# Side-chain changes in a minibinder against a bacterial DnaJ domain

The histidine of the His-Pro-Asp motif, the signature of J domains, sat in a loop at an otherwise helical binding site. The target was a bacterial heat shock protein DnaJ domain protein, and the binder had 64 residues. All structures and effects described here were predicted computationally, and none was checked by experiment.

Target sequence: MLSFDTLMKAKTLLGLSDKATLFDIKSRYKSMMQQWHPDKHPEDPETAHAMSTQINEAYAILLEYCSNYEYNLDENFLKEQTLTPQEWWAKKFGGR

Starting binder: MSLEELERERRLYISVLRALISILRDYESDPDSSESDIRFAKENIEEQERKIRETEEKIRRARS

Co-folded model of the target and the binder:
């Protein structure tokens, strides 16, 4: 279940900034997993396993958040977001 | 553990499994991925599949 607490914990565990793409989230996941491979921690495999479990859950939480996000695909909205500087200027000031 | 809690646990594990499959696809499509990255991703998937089977057995017992 997505809550503020679970999302914030997942963000913090993966060391994500306030703005992140899905690529950034996957990159942080892969980096954390490379750090916590059991091969990297033969002296304490229980801690490595616990960390990898938390990392997997954090990624699943963030992936669910991203997968359920509703993007605005309205034609007028998309037009407005993609105006060239010239088109933007004409729209704002070019009435007649 | 209540049946409701077991069902929530099962849904979490399935969500994690889907996320792990997504990562394995990324590694397999990336020529720079190491064999150890792919192996560990597969091990994570296998562990998650085991957790799902164990939870499903607990659910069967709770319903019987």
């Amino acid at each position: 279940m997505l809550s503020f607490d679970t999302l914030m914990k997942a963000k913090t565990l993966l060391g994500l900034s306030d703005k992140a793409t899905l690529f950034d989230i996957k990159s942080r996941y892969k980096s954390m997993m490379q750090q916590w491979h059991p091969d990297k921690h033969p002296e304490d495999p229980e801690t490595a396993h616990a960390m990898s479990t938390q990392i997997n859950e954090a990624y699943a939480i963030l992936l669910e958040y991203c997968s359920n996000y509703e993007y605005n695909l309205d034609e007028n909205f998309l037009k407005e977001q993609t105006l060239t500087p010239q088109e933007w200027w004409a729209k704002k000031f070019g009435g007649r | 553990m209540s049946l409701e809690e077991l069902e929530r646990e099962r849904r979490l594990y399935i969500s994690v499994l889907r996320a792990l499959i997504s990562i394995l696809r990324d590694y397999e499509s990336d020529p720079d991925s190491s064999e150890s990255d792919i192996r560990f991703a597969k091990e994570n998937i296998e562990e998650q599949e085991r957790k799902i089977r164990e939870t499903e057995e607990k659910i069967r017992r709770a319903r019987s």

Each mutant of the binder was compared with the template, the best design at that point. Changes were carried forward only where stated.

## 1. Position 12

Valine in place of Leu12 was predicted to be deleterious. On helix 1, leucine had grazed target Glu57, which the shorter valine apparently could not reach. Binder Phe40 also traded packing on target Met33 for Asp39.

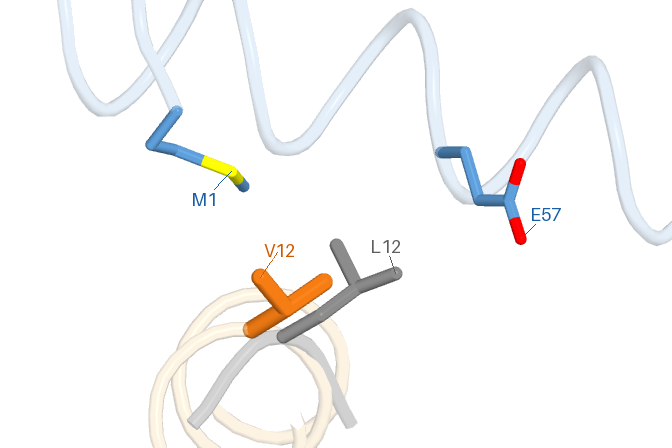
Valine (new, orange) in place of Leu12 (old, gray), with target Met1 and Glu57 (blue). Only one of the repeated predictions is pictured each time, with dashes for its possible hydrogen bonds; the text counts only contacts that most of the models share.

## 2. Positions 26 and 37

Lysine in place of Asp26 and glutamine in place of Asp37 had a strongly negative predicted effect. The binder could no longer be placed reliably. Asp26 had formed salt bridges with target Lys26 and Lys30, and Asp37 a hydrogen bond with target Gln34. Repulsion between lysines was a plausible cause, though not isolated.

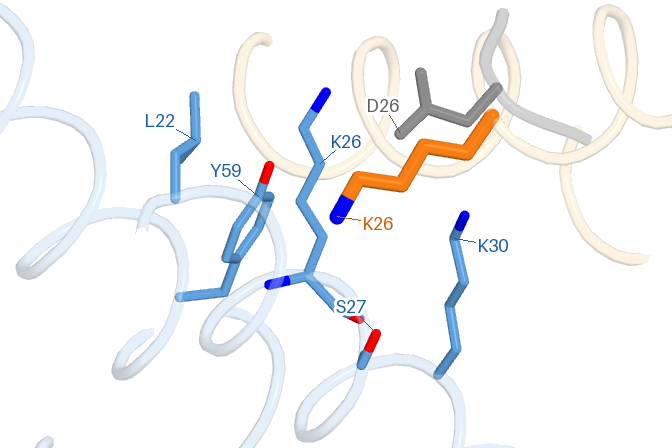
Lysine in place of Asp26, overlaid on the template's pose, with target Lys26 and Lys30.

## 3. Positions 19 and 36

With glutamine in place of Ala19 and glutamate in place of Ser36, the mutant greatly underperformed in silico. Its binding mode was uncertain. Ala19 had nestled against target Tyr59 and Ala60, where a long polar group might fit poorly; Ser36 had only brushed target His37.

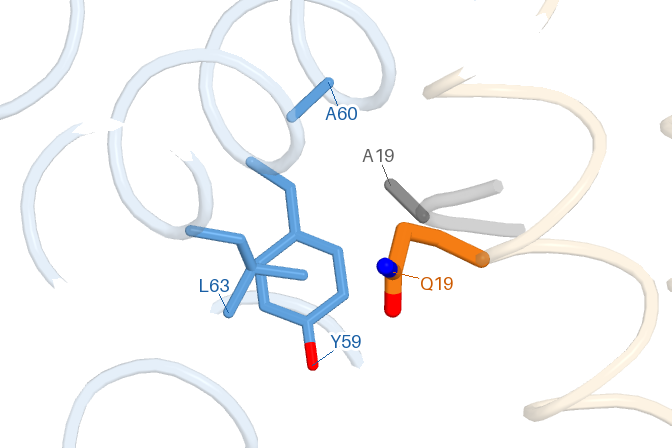
Glutamine in place of Ala19, with target Tyr59, Ala60 and Leu63.

## 4. Positions 15 and 36

Isoleucine in place of Ser15 and asparagine in place of Ser36 were together predicted to be neutral. Isoleucine packed against target Met1, Ala60 and Glu64, where serine had made little contact, while Asn36 lost touch with the target. The added packing brought no net gain.

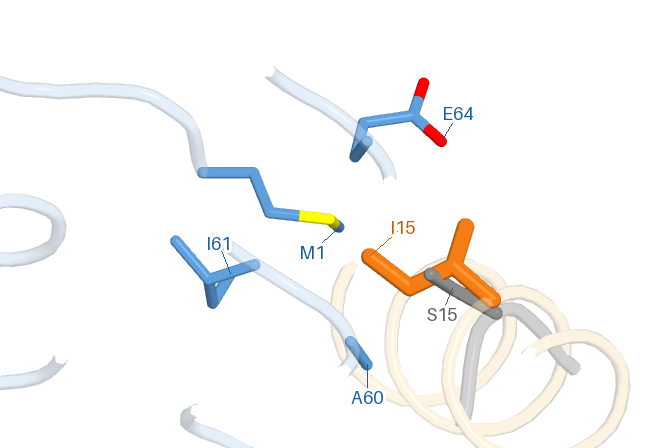
Isoleucine in place of Ser15, with target Met1, Ala60 and Glu64.

## 5. Positions 15, 23 and 26

The mutant with arginine in place of Ser15, methionine in place of Ile23 and glutamate in place of Asp26 outperformed the template in silico and replaced it. Along helix 1, Arg15 gained a salt bridge to target Glu64. Flexible Met23 kept isoleucine's contacts with target Tyr29 and Tyr59 and added Lys26 and Lys30, while Glu26 preserved the salt bridges to those lysines. Charge pairing and fuller packing may both have contributed.

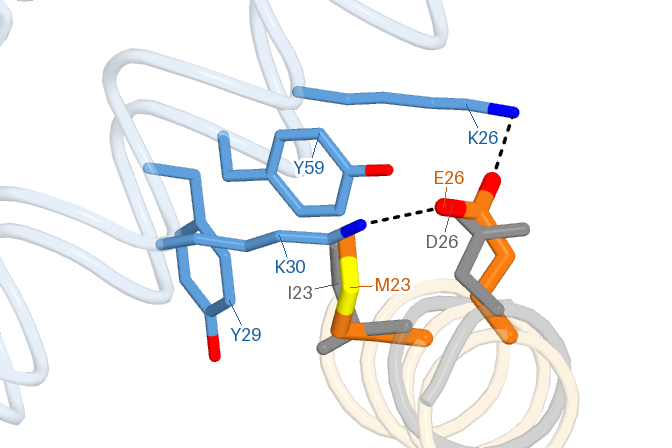
Methionine in place of Ile23 and glutamate in place of Asp26, with target Lys26, Tyr29, Lys30 and Tyr59.

## 6. Position 36

Threonine in place of Ser36 was neutral in silico. The template serine's hydrogen bond to target His37 disappeared, as did that from binder Glu47 to target His49, suggesting that neither helix 2 bond was essential.

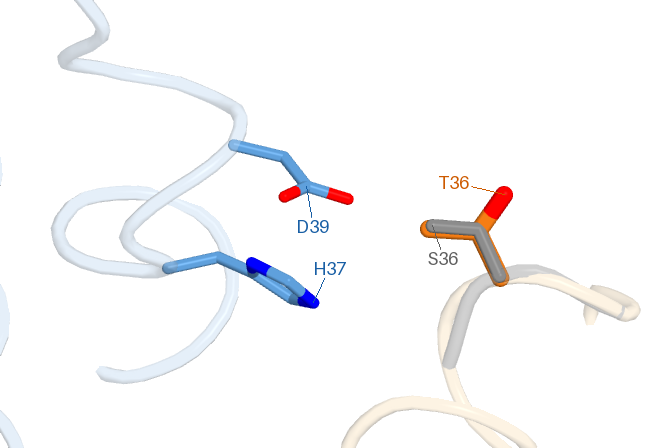
Threonine in place of Ser36, with target His37 and Asp39.

## 7. Position 41

Glutamine in place of Ala41 was predicted to be beneficial and joined the template. Alanine had made no lasting contact, whereas glutamine reached from helix 2 to hydrogen-bond with target Tyr29. The gain may have come simply from a larger side chain extending toward that ring.

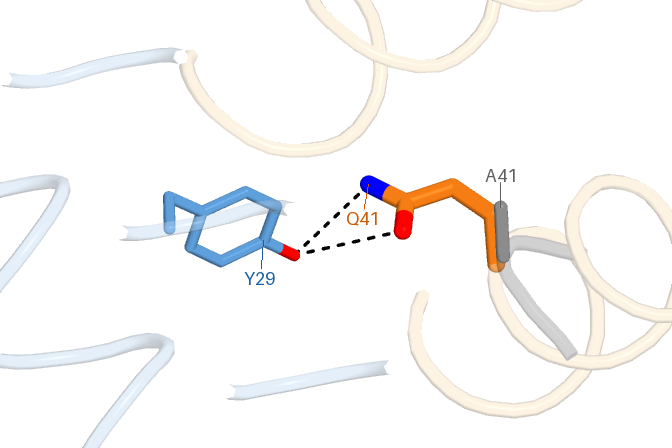
Glutamine in place of Ala41, with target Tyr29.

## 8. Positions 16 and 23

Threonine in place of Val16 and aspartate in place of Met23 were predicted to be severely deleterious. No dependable complex emerged. Val16 had rested on target Asn56, Glu57 and Ala60, and Met23 among the target's tyrosines and lysines. Burying polar groups there, especially a charge, was probably costly.

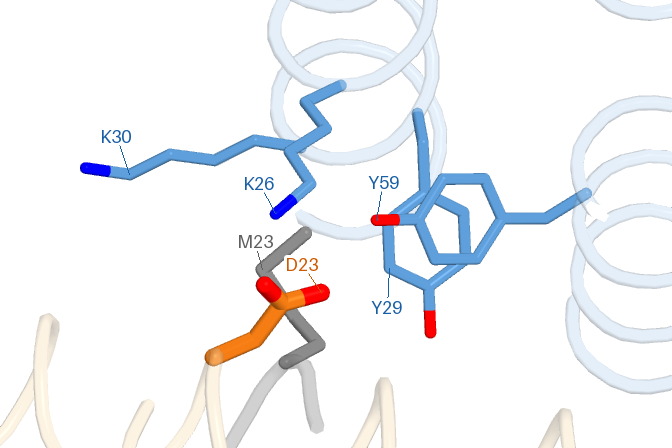
Aspartate in place of Met23, with target Lys26, Tyr29, Lys30 and Tyr59.

## 9. Positions 13 and 40

For leucine in place of Tyr13 and tyrosine in place of Phe40, the predicted effect was negative. Position 13 lost a faint contact with target Glu57. Tyr40 lay against target His37 and Asp39, giving up Met33, Pro38 and Ser52, perhaps because its hydroxyl suited that largely nonpolar patch poorly. Target Asp39 gained a salt bridge from binder Arg39, but also a like-charged neighbour in binder Glu43.

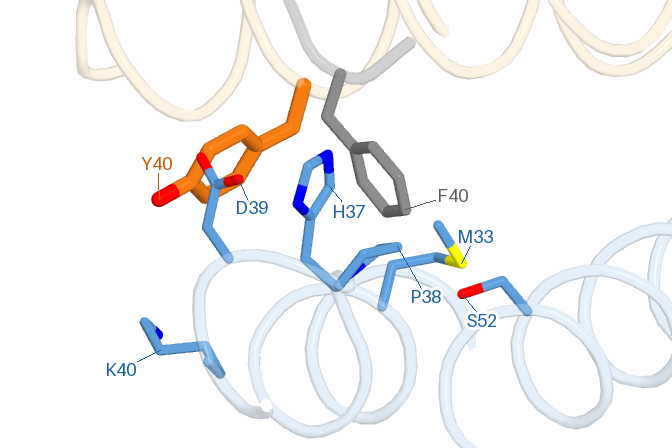
Tyrosine in place of Phe40, with target Met33, His37, Pro38 and Asp39.

## 10. Positions 26 and 47

Glutamine in place of Glu26, combined with isoleucine in place of Glu47, underperformed badly in silico. Uncharged Gln26 still leaned on target Lys26 but lost the salt bridges to Lys26 and Lys30. Nonpolar Ile47 lost the hydrogen bond and most packing with target His49. The missing salt bridges were a likely contributor.

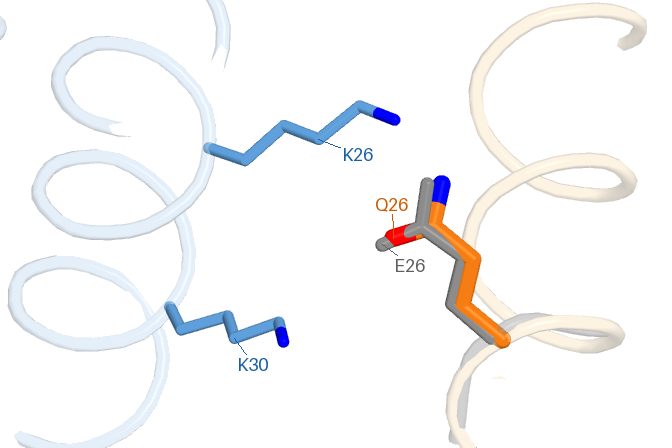
Glutamine in place of Glu26, with target Lys26 and Lys30.

## 11. Positions 19, 37 and 41

Leucine in place of Ala19, lysine in place of Asp37 and leucine in place of Gln41 had a negative predicted effect. Leu19 reached target Leu63 and Lys37 packed against target Gln34, but Leu41 could not hydrogen-bond to target Tyr29. Binder Val16, Met23 and Glu26 each lost some packing, possibly because the bulkier Leu19 propped helix 1 away.

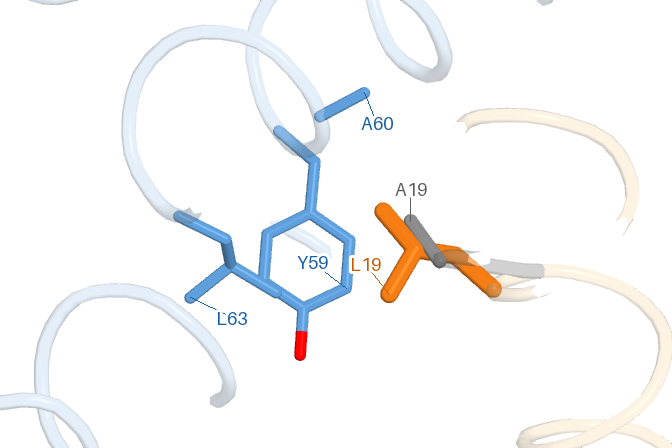
Leucine in place of Ala19, with target Tyr59, Ala60 and Leu63.

## 12. Position 41

Isoleucine in place of Gln41 was predicted to be neutral. It only skimmed target Tyr29, so glutamine's hydrogen bond seemed dispensable when another sizeable side chain occupied the position.

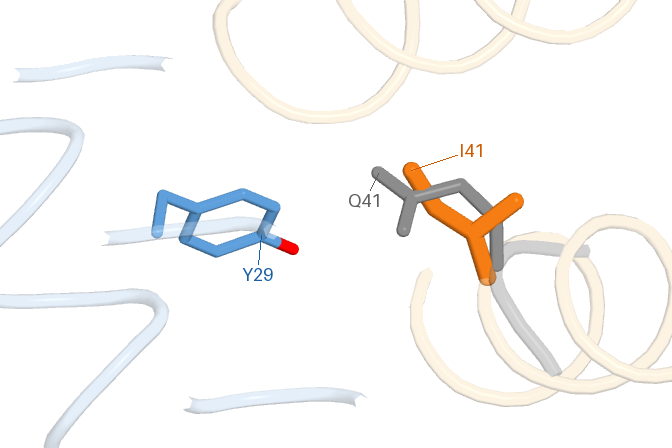
Isoleucine in place of Gln41, with target Tyr29.

## 13. Positions 12 and 44

Phenylalanine in place of Leu12 and histidine in place of Asn44 had a positive predicted effect, and both entered the template. The broad Phe12 ring turned a marginal contact into packing against target Glu57 and Ile61. His44 retained asparagine's hydrogen bond to target Asn56 and added a hydrogen bond and packing with target Ser52. Either ring, or both, could have supplied the gain.

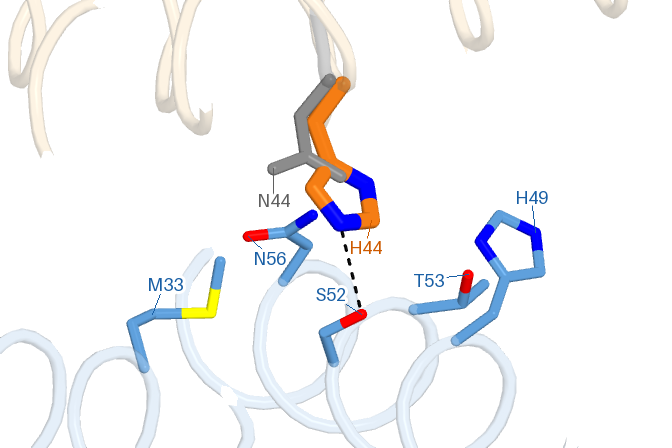
Histidine in place of Asn44, with target Ser52 and Asn56.

## 14. Positions 12 and 44

Isoleucine in place of Phe12 and leucine in place of His44 were predicted to be highly deleterious. Ile12 had no stable partner, and Leu44, unable to hydrogen-bond, merely grazed target Tyr29, Met33 and Asn56. Hydrophobicity alone seemed a poor substitute for the rings' reach and polar bonding.

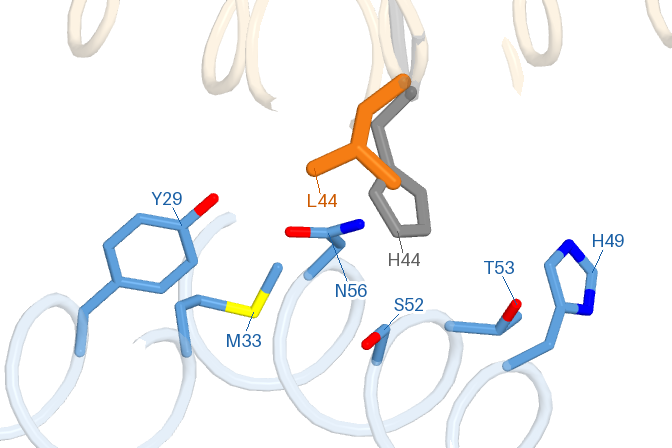
Leucine in place of His44, with target Tyr29, Met33, Ser52 and Asn56.

## 15. Positions 20, 27 and 51

With valine in place of Leu20, alanine in place of Tyr27 and serine in place of Lys51, the mutant underperformed by a wide margin in silico. Val20 still met target Asn56, but Ala27 lost target Lys30, and Ser51 lost light contacts with target Thr53 and Glu57. Binder Met23 also left target Lys26. Together, the shorter side chains probably left the interface underpacked.

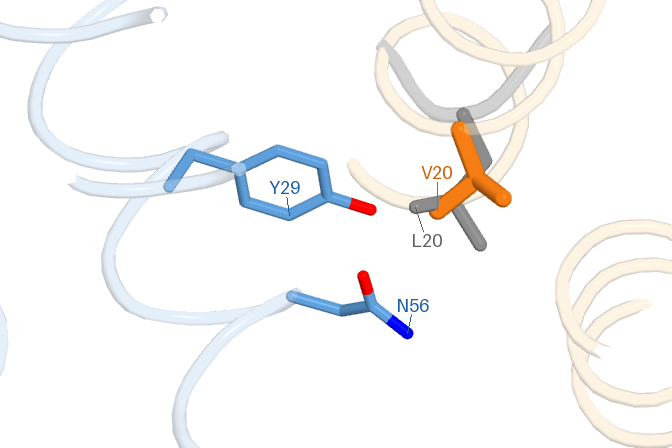
Valine in place of Leu20, with target Tyr29 and Asn56.

## 16. Positions 12, 15 and 40

Glutamate in place of Phe12, aspartate in place of Arg15 and valine in place of Phe40 were predicted to be deleterious. Glu12 lost the ring's packing, and Asp15 faced target Glu64 with a presumably repulsive charge instead of a salt bridge. The smaller Val40 retained target His37 and Pro38 but lost Met33 and Ser52.

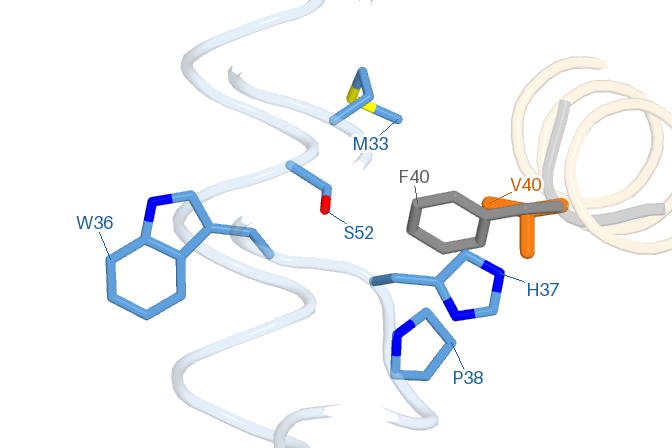
Valine in place of Phe40, with target Met33, His37, Pro38 and Ser52.

## 17. Position 47

Aspartate in place of Glu47 made no appreciable difference in silico. The shorter acid lost the hydrogen bond and nearly all packing with target His49. This tolerance hinted that position 26 mattered more in mutant 10, although isoleucine there had also removed the charge at 47.

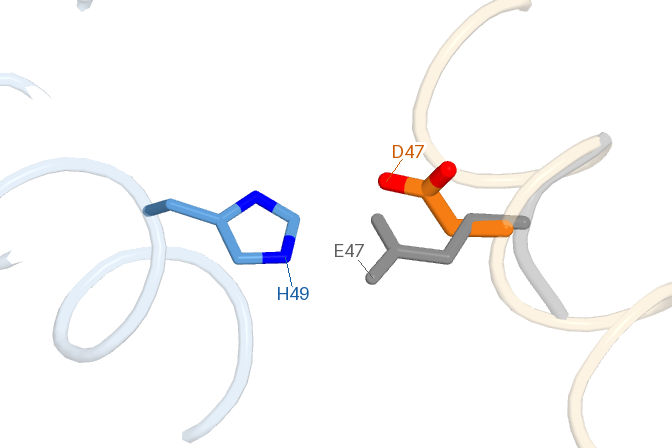
Aspartate in place of Glu47, with target His49.

## 18. Positions 16 and 27

For alanine in place of Val16 and phenylalanine in place of Tyr27, the predicted effect was strongly negative. Phe27 preserved packing against target Lys30, whereas Ala16 lost target Asn56 and Glu57 and scarcely reached Ala60. A gap at position 16 seemed the likelier cause, though the missing hydroxyl could not be excluded.

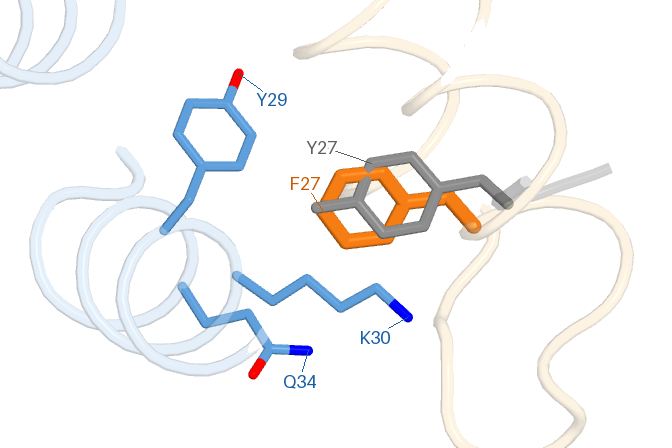
Phenylalanine in place of Tyr27, with target Tyr29, Lys30 and Gln34.

## 19. Positions 23 and 27

Isoleucine in place of Met23, paired with glutamate in place of Tyr27, greatly underperformed in silico. Both positions lost target Lys30, although Ile23 kept its other partners. Glutamate formed no compensating salt bridge, suggesting that packing along this lysine mattered more than another opposite charge.

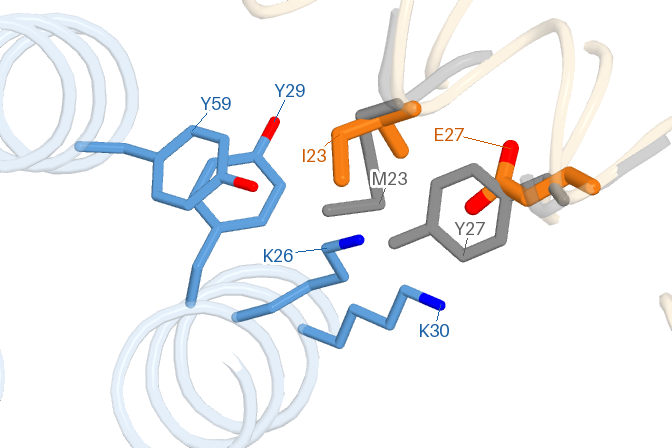
Isoleucine in place of Met23 and glutamate in place of Tyr27, with target Lys26, Tyr29, Lys30 and Tyr59.

## What the predictions favored

Mutant 13, which also carried the changes from mutants 5 and 7, was the best design and far outperformed the start in silico, with a confidently modelled interface.

Final binder: MSLEELERERRFYIRVLRALISMLREYESDPDSSESDIRFQKEHIEEQERKIRETEEKIRRARS

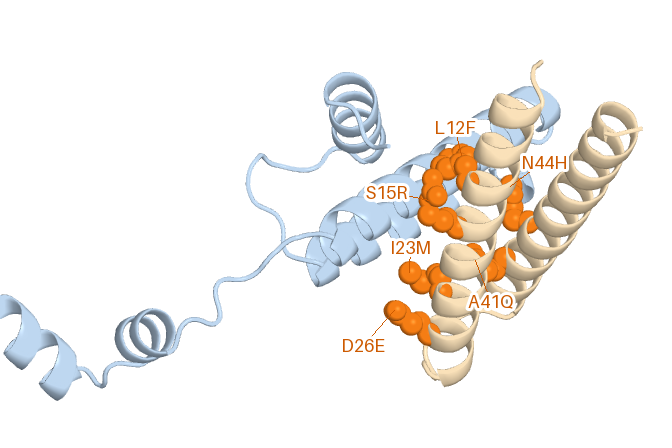
The final complex, with the target pale blue, the binder pale orange and side chains differing from the start as orange spheres.

On helix 1, the predictions favored an aromatic ring at 12, valine at 16, a small residue at 19, leucine at 20, and methionine at 23 with tyrosine at 27 to cover target Lys30. Complementary charges flanked this strip: arginine at 15 for target Glu64, and an acid at 26 for target Lys26 and Lys30. On helix 2, they favored phenylalanine at 40 against target Met33, His37 and Pro38, glutamine or isoleucine at 41, and histidine at 44 for target Ser52 and Asn56. Positions 36 and 47 tolerated conservative changes.

Most of these preferences were inferred from combined changes. With that caveat, the predictions argued against shrinking the packing residues, placing polar groups at 16, 19, 23 or 40, crowding position 19, removing hydrogen bonding at 44, or losing the negative charge at 26.